The target was a DUF2795 domain-containing protein from an unclassified Salinibacterium: MTSLDIGRLRAVLRDMDFPATRDDLLREARRSAGDDATVRTLHDLPDRSFNGSSAVIAALSGNRQSFPVV

The starting binder was an antibody Fv, its heavy and light chains each numbered sequentially: VH: QVQLVQSGAEVKKPGASVKVSCKASGYIFTKLNIHWVRQAPGQGLEWMGTIILLIEDENYAQKFQGRVSMTRDTSTSTVYMELSSLRYEDTAVYYCAREAPHIPSDSPGPVGVSFDYWGQGTLVTVSS VL: QSVLTQPASVSGSPGQSITISCTGTSSDVGRYGSVSWYQQHPGKAPKLMIYEVSERPSGVSSRFSGSKSGNTASLTISGLQAEDEADYYCFSQASSNIYVFGGGTKLTVL

Structure prediction before any mutation:
Amino acid sequence: MTSLDIGRLRAVLRDMDFPATRDDLLREARRSAGDDATVRTLHDLPDRSFNGSSAVIAALSGNRQSFPVV
Amino acid sequence: QVQLVQSGAEVKKPGASVKVSCKASGYIFTKLNIHWVRQAPGQGLEWMGTIILLIEDENYAQKFQGRVSMTRDTSTSTVYMELSSLRYEDTAVYYCAREAPHIPSDSPGPVGVSFDYWGQGTLVTVSS
Amino acid sequence: QSVLTQPASVSGSPGQSITISCTGTSSDVGRYGSVSWYQQHPGKAPKLMIYEVSERPSGVSSRFSGSKSGNTASLTISGLQAEDEADYYCFSQASSNIYVFGGGTKLTVL
């Protein structure tokens, strides 16, 4: 399984216009990141609206299924 | 047993810089964000900025742009806040605070920022 | 910059209910919609009481509740007790990845 690329995730989040939904984030990731790991990570977000990069990262931490286990 | 332990009190002269540390334990350091909040004597809470550890990104309140820098040392699970060109009005208690992870709920509202754990605070006194 | 307006003080008697308001604008509280509330006793770090407008963290009494209407969030404390005497702060997003606390409200229990 391909590990999450932090640089690509950062790029997606920096390009977002917030507030943004999970679908908004997925659309941006498919358009710009170009890798399945980033899309898979974002797909596991709750189906909610997010107010910023900080909120997205906090939600990924609460949903541990989308993070690789070291 | 999440814990945020900050460095000790500082006394500085106007024009100097101060660097406050905040050591995190009891959770995976890079998974959650750290914010810095200060409180001048007898005053309210003032948000200074955030460091988003996972993606290595920082956001600062406009008031502190150009004077504040937030950095991290992953090997020691420590975040630093450095404030330069100190003034008398920078005298305050400086807190680090952990951004809460998202807790699943049926709430339809947007996911925002809250702080579930705080450091003990670091008093910085700017005095001549 | 953005300001979240809270009353400077409120008071109530033991057993009563009180409400603390936090008023922003359509470009902060209205746009982002997420507000959290903090209790601070003298000499202590703040404690999270309410997040995402109305959600209560584990360990926080159900006497604390939150709501929002338009650009104003409210914290309601029912069944006032002496230990509720503290400073209360709202917290909201002000703009993209930028946040702000309200000015704070001192609650006195008479």

The site had several neighbouring parts. CDR-H2 lay against a largely hydrophobic patch around target I6, L9, I57 and F67. CDR-H3 followed target R48 to N51 and the helix bearing S54 and A58, while the light chain met target D17 to P19 and N51. All structures and binding outcomes here were computed, and none was measured. Each round mutated the parent, the best design up to that point.

## Round 1: heavy V111P

Heavy V111, in CDR-H3, rested against target R48, F50 and A55 and made backbone hydrogen bonds with S49 and N51. With V111P, predicted binding stayed put, and the parent was kept. Proline, which lacks a backbone NH, only grazed this stretch. Contacts gained elsewhere, including heavy P110 against target F50, may have compensated.

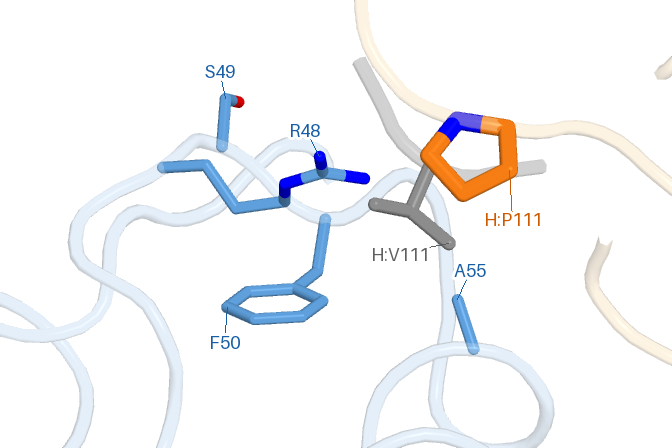
Heavy V111P near target R48, S49, F50 and A55, with the old side chain gray, the new one orange and target residues blue. Dashes in these pictures mark polar contacts in a single prediction; some don't hold up in repeat predictions, and the text doesn't count them.

## Round 2: light R31G

Light R31, in CDR-L1, formed a salt bridge with target D17, hydrogen-bonded to the F18 backbone and leaned on P19. Modelled in complex, R31G seemed a weaker binder and was dropped. Glycine made no lasting contact, and light Y32 also lost target P19. The loop probably needed arginine's reach and charge.

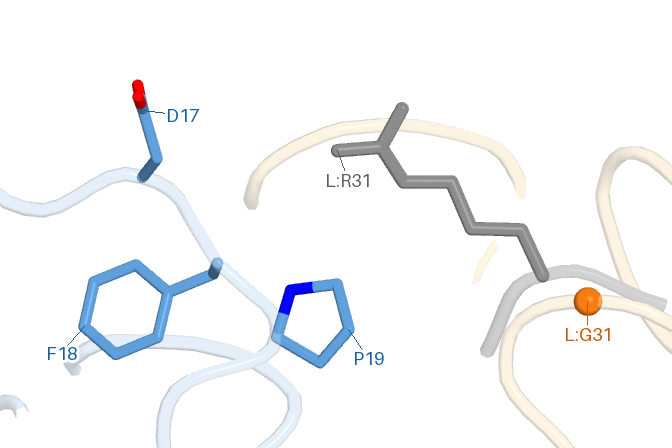
Light R31G beside target D17, F18 and P19.

## Round 3: heavy H102L

Heavy H102, in CDR-H3, touched target A59 and shared a backbone hydrogen bond with A58. H102L was likely a better binder in the model and became the parent. Leucine kept those contacts and reached target P46, while heavy P108 settled against target R48. An aliphatic side chain plausibly suited the nonpolar proline and alanine better than a polar ring did.

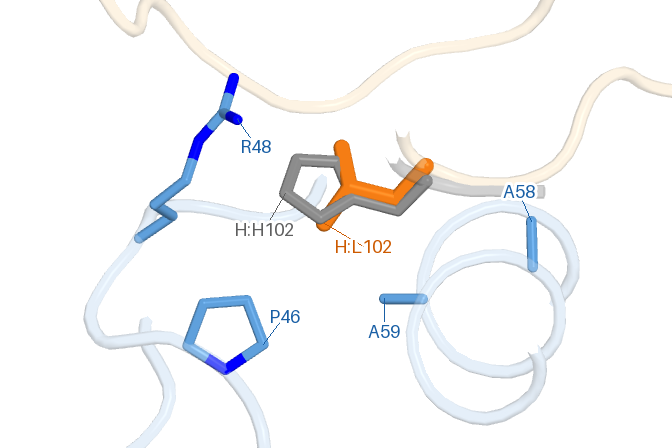
Heavy H102L with target P46, R48, A58 and A59.

## Round 4: light N97F

Light N97, in CDR-L3, hydrogen-bonded to the backbone of target S53. N97F was a predicted loss for binding and was discarded. Phenylalanine only brushed target R14 and S53, apparently giving up a polar bond without finding a surface to bury itself against.

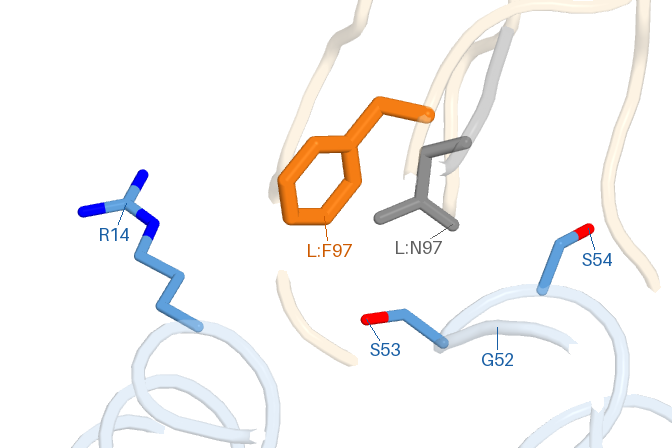
Light N97F near target R14, G52, S53 and S54.

## Round 5: heavy L54F

Heavy L54, in CDR-H2, sat against target I6, I57 and F67. On the prediction, I'd call L54F a winner, and it joined H102L in the parent. Phenylalanine retained those neighbours and added target L4, L9 and P68. The larger ring probably filled hydrophobic space that leaves leucine only partly enclosed.

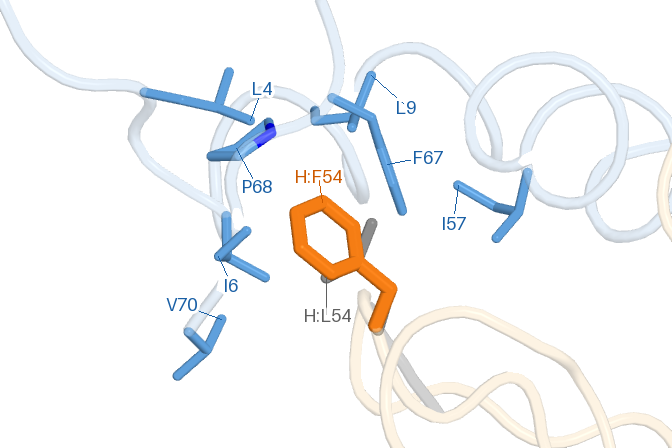
Heavy L54F among target L4, I6, L9, I57, F67, P68 and V70.

## Round 6: light R31Y

Light R31 still engaged target D17, F18 and P19. Here R31Y lowered predicted binding sharply and was rejected. Tyrosine merely skimmed target F18, the binder shifted, and heavy N33 and light Y99 lost contacts with target S54. Taken with R31G, this suggested that bulk could not stand in for arginine's charge and hydrogen bonding.

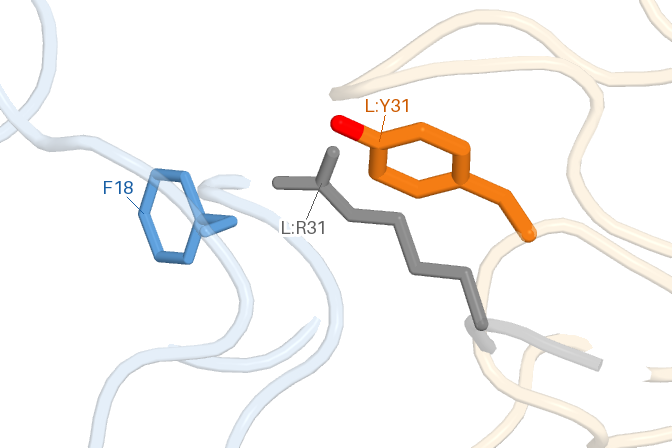
Light R31Y near target F18, with the old binder laid onto the new pose.

## Round 7: light Y32A

Light Y32, in CDR-L1, lay against target P19 and N51, and its backbone hydrogen-bonded to N51. With Y32A, computed binding went far down, so tyrosine stayed. Alanine kept only the backbone bond, and the salt bridge from light R31 to target D17 disappeared. The ring may both cover the target loop and help position its neighbour.

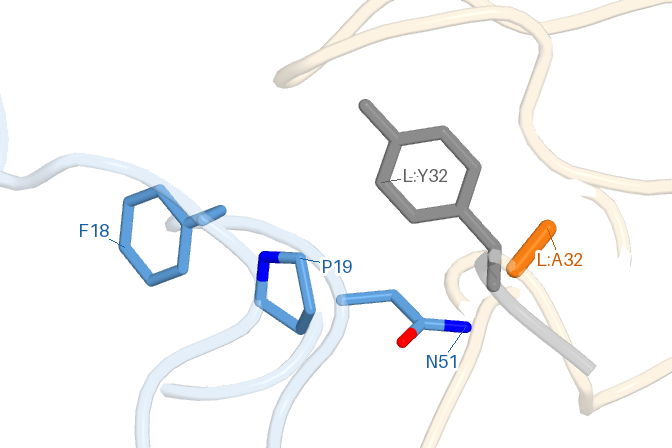
Light Y32A with target F18, P19 and N51.

## Round 8: heavy P108R

Heavy P108, in CDR-H3, rested on target R48. The modelled P108R variant seemed a much weaker binder and was set aside. The new arginine hardly met target R48, and heavy N33 lost its packing against target S54. Like charges or a looser loop might have contributed in this parent, but the contacts did not explain so large a drop.

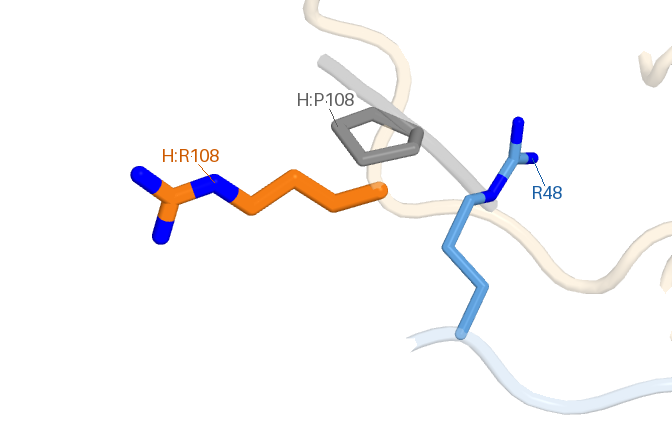
Heavy P108R beside target R48.

## Round 9: heavy L32Q/light Y32Q

Heavy L32, in CDR-H1, only grazed target S61, whereas light Y32 covered target P19 and N51. The pair was predicted to be a far poorer binder than the parent and was dropped. The model could not place it reliably, so no new contacts could be read. Y32A made the missing ring a suspect, though L32Q was never tested alone.

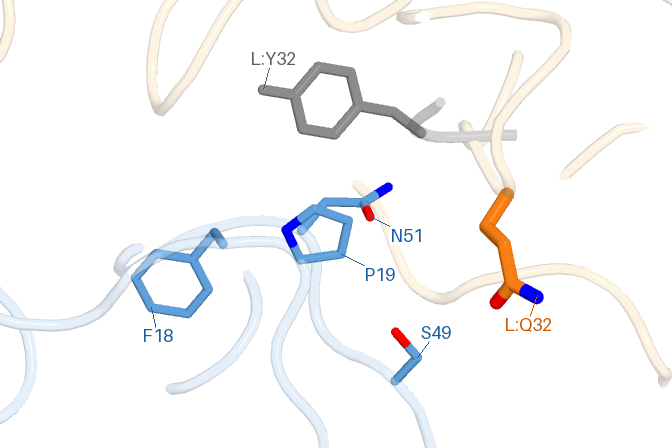
Light Y32Q near target F18, P19, S49 and N51, with the variant laid onto the parent's pose.

## Round 10: light Q93I

Light Q93, in CDR-L3, touched target N51 and hydrogen-bonded to its backbone. Q93I was a computed loss for binding and was not kept. Isoleucine preserved the touch but not the bond, and heavy P108 and V111 lost target R48 and A55, respectively. The target backbone here seemed to want a polar partner.

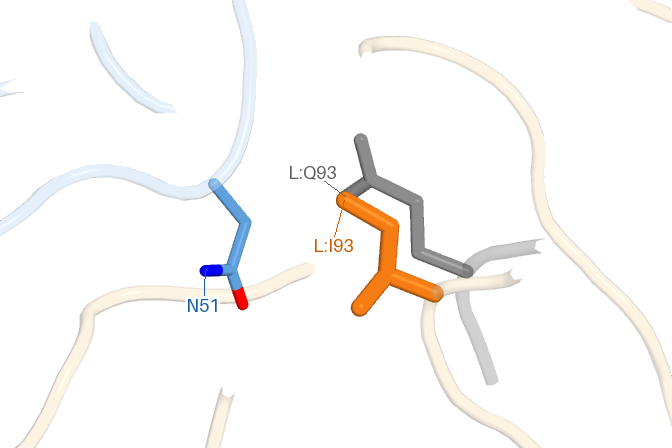
Light Q93I beside target N51.

## Round 11: heavy P108R/light Q93N

Heavy P108 lay against target R48, and light Q93 bonded to the target N51 backbone. I'd call this pair a predicted winner, and both mutations entered the parent. Light N93 kept the bond with a shorter amide, while heavy R108 only brushed target D47 and R48. Heavy S107 gained a hydrogen bond to target R48, and heavy E99 one to the target A55 backbone.

Since P108R alone had fared badly on the same parent, Q93N made the difference in that setting, perhaps by letting CDR-H3 settle differently. Whether Q93N would help without R108 remained untested.

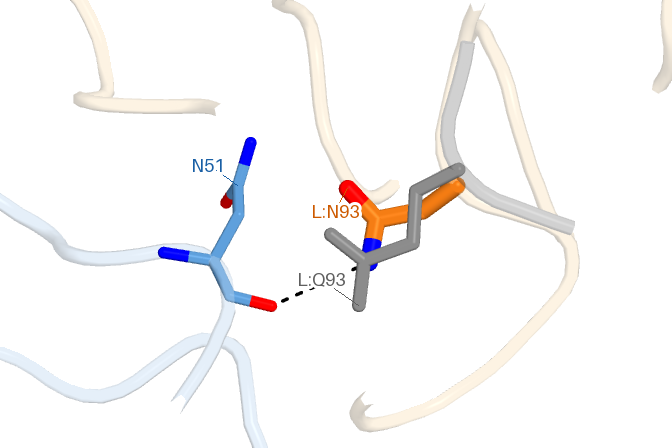
Light Q93N beside target N51.

## Round 12: heavy D57G/light Y99D

Heavy D57, in CDR-H2, lay against target R10 and R14 and formed a salt bridge with R14. Light Y99, in CDR-L3, skimmed target N51, G52 and S54. Here the pair lowered predicted binding greatly and was rejected. The binder shifted: light D99 hydrogen-bonded to target S54, heavy N33 lost that residue, and heavy G57 just grazed target I6. Losing the salt bridge was a plausible cause, but the mutations could not be separated.

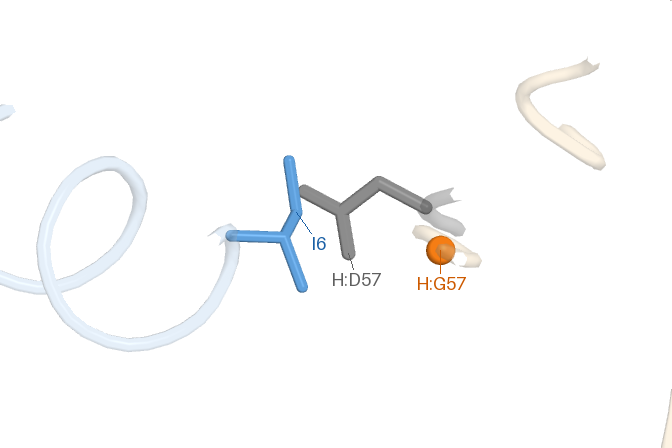
Heavy D57G near target I6, with the old binder laid onto the new pose.

## Round 13: heavy V111G/light N93L

Heavy V111 touched target R48 and F50 and bonded to the S49 and N51 backbone, where light N93 also bonded to N51. With both replaced, predicted binding fell steeply, and the parent stood. Glycine kept the backbone bonds but lost the packing, and leucine touched target N51 without bonding to it. The latter echoed Q93I, although a more flexible CDR-H3 could also have been costly.

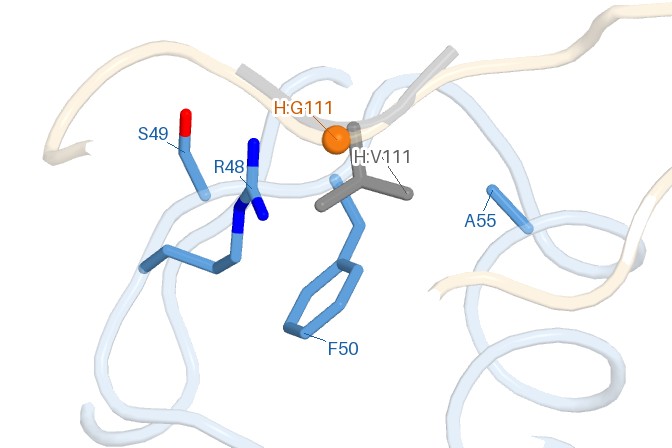
Heavy V111G with target R48, S49, F50 and A55.

## Round 14: heavy I52L/G112H

Heavy I52, in CDR-H2, fitted against target S53, S54 and I57, and heavy G112, in CDR-H3, lay just within reach of target N51 and A55. In the model, this variant seemed a far weaker binder and was discarded. Leucine retained only target I57, histidine found no stable partner, and heavy N33 lost target S54. Either altered branching or added bulk may have disturbed the fit against the helix.

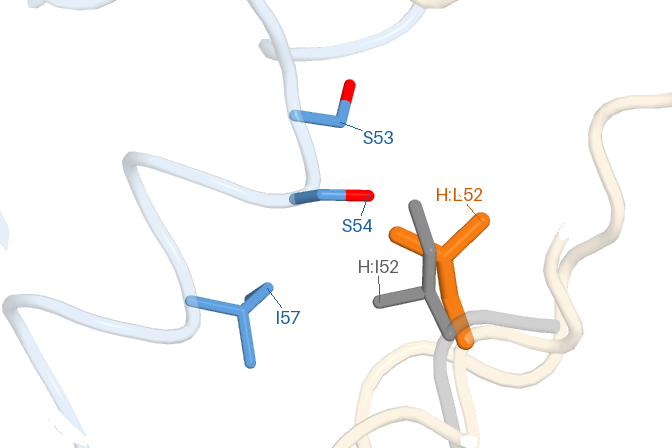
Heavy I52L with target S53, S54 and I57.

## Round 15: heavy S107E

Heavy S107, in CDR-H3, hydrogen-bonded to target R48. S107E was predicted to bind on par with the parent, which was retained. Glutamate bonded to target R48 through its backbone, without forming a salt bridge, and heavy L102 lost its bond to target A58. An opposite charge nearby was apparently not enough to help.

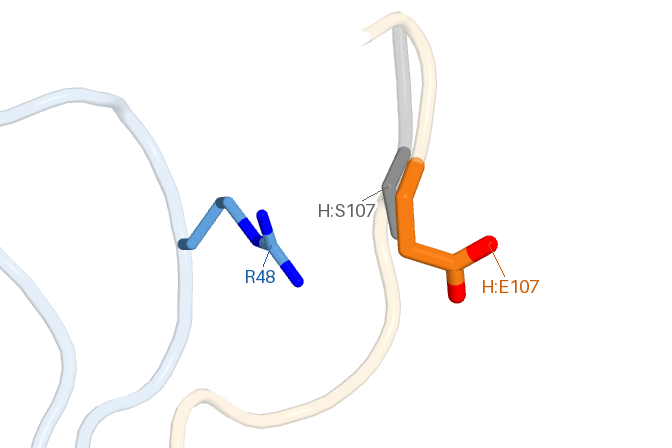
Heavy S107E beside target R48.

## Round 16: light R31N/E52K

Light R31 formed a salt bridge with target D17, and light E52, in CDR-L2, formed one with target R48. The pair was a large predicted loss for binding and was dropped. Asparagine made no lasting contact, and lysine put a positive charge near target R48. Both changes removed complementary charge, so either could have driven the result.

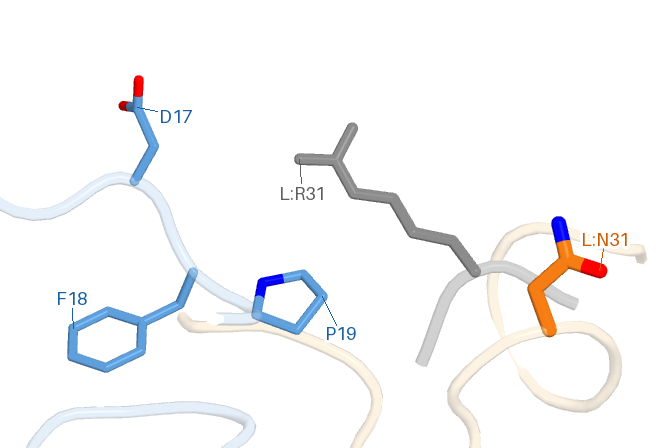
Light R31N near target D17, F18 and P19.

## Round 17: light S34D

Light S34, in CDR-L1, made only glancing contact with target N51. I'd call S34D neutral for predicted binding, and it was not adopted. Aspartate stayed just as marginal, which probably explained why its charge mattered little.

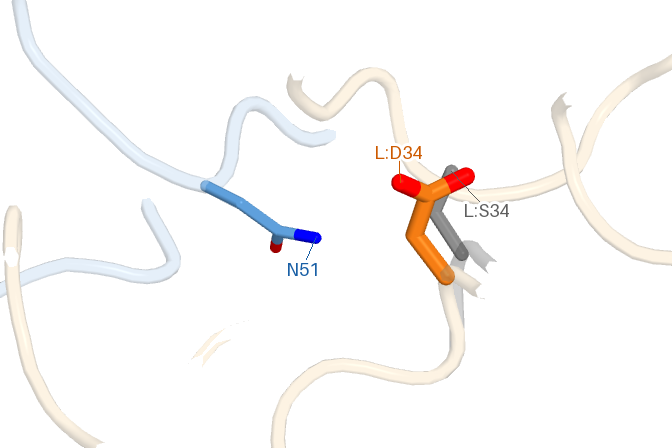
Light S34D beside target N51.

## The resulting design

The best design came from round 11, carried heavy L54F/H102L/P108R and light Q93N, and was predicted to bind far better than the start, with a confidently modelled interface: VH: QVQLVQSGAEVKKPGASVKVSCKASGYIFTKLNIHWVRQAPGQGLEWMGTIILFIEDENYAQKFQGRVSMTRDTSTSTVYMELSSLRYEDTAVYYCAREAPLIPSDSRGPVGVSFDYWGQGTLVTVSS VL: QSVLTQPASVSGSPGQSITISCTGTSSDVGRYGSVSWYQQHPGKAPKLMIYEVSERPSGVSSRFSGSKSGNTASLTISGLQAEDEADYYCFSNASSNIYVFGGGTKLTVL

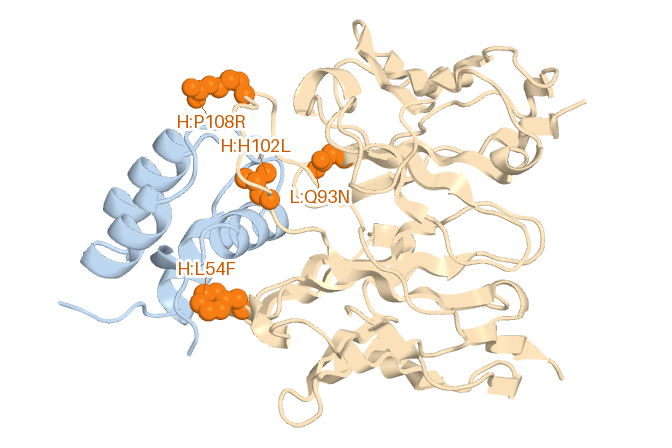
The whole final complex, with the target pale blue, the binder pale orange and side chains that differ from the start as orange spheres.

The predictions favored nonpolar side chains where the target was nonpolar: an aromatic ring at heavy 54 for the patch around target I6, L9, I57 and F67, leucine at heavy 102 beside target A59, and tyrosine at light 32 over target P19 and N51. At the target N51 and S53 backbone, they favored amides at light 93 and 97, with N93 supported only alongside heavy R108.

They also favored keeping the charge pairs, most clearly light R31 with target D17. The evidence for light E52 with target R48 and heavy D57 with target R14 came only from double mutants, as did that for keeping heavy I52 against the helix. Heavy 107, heavy 111 and light 34 each tolerated a substitution without predicted gain. The changes to avoid were replacing light R31, removing the light Y32 ring, trading backbone-binding amides for hydrophobic groups, and introducing heavy R108 on its own.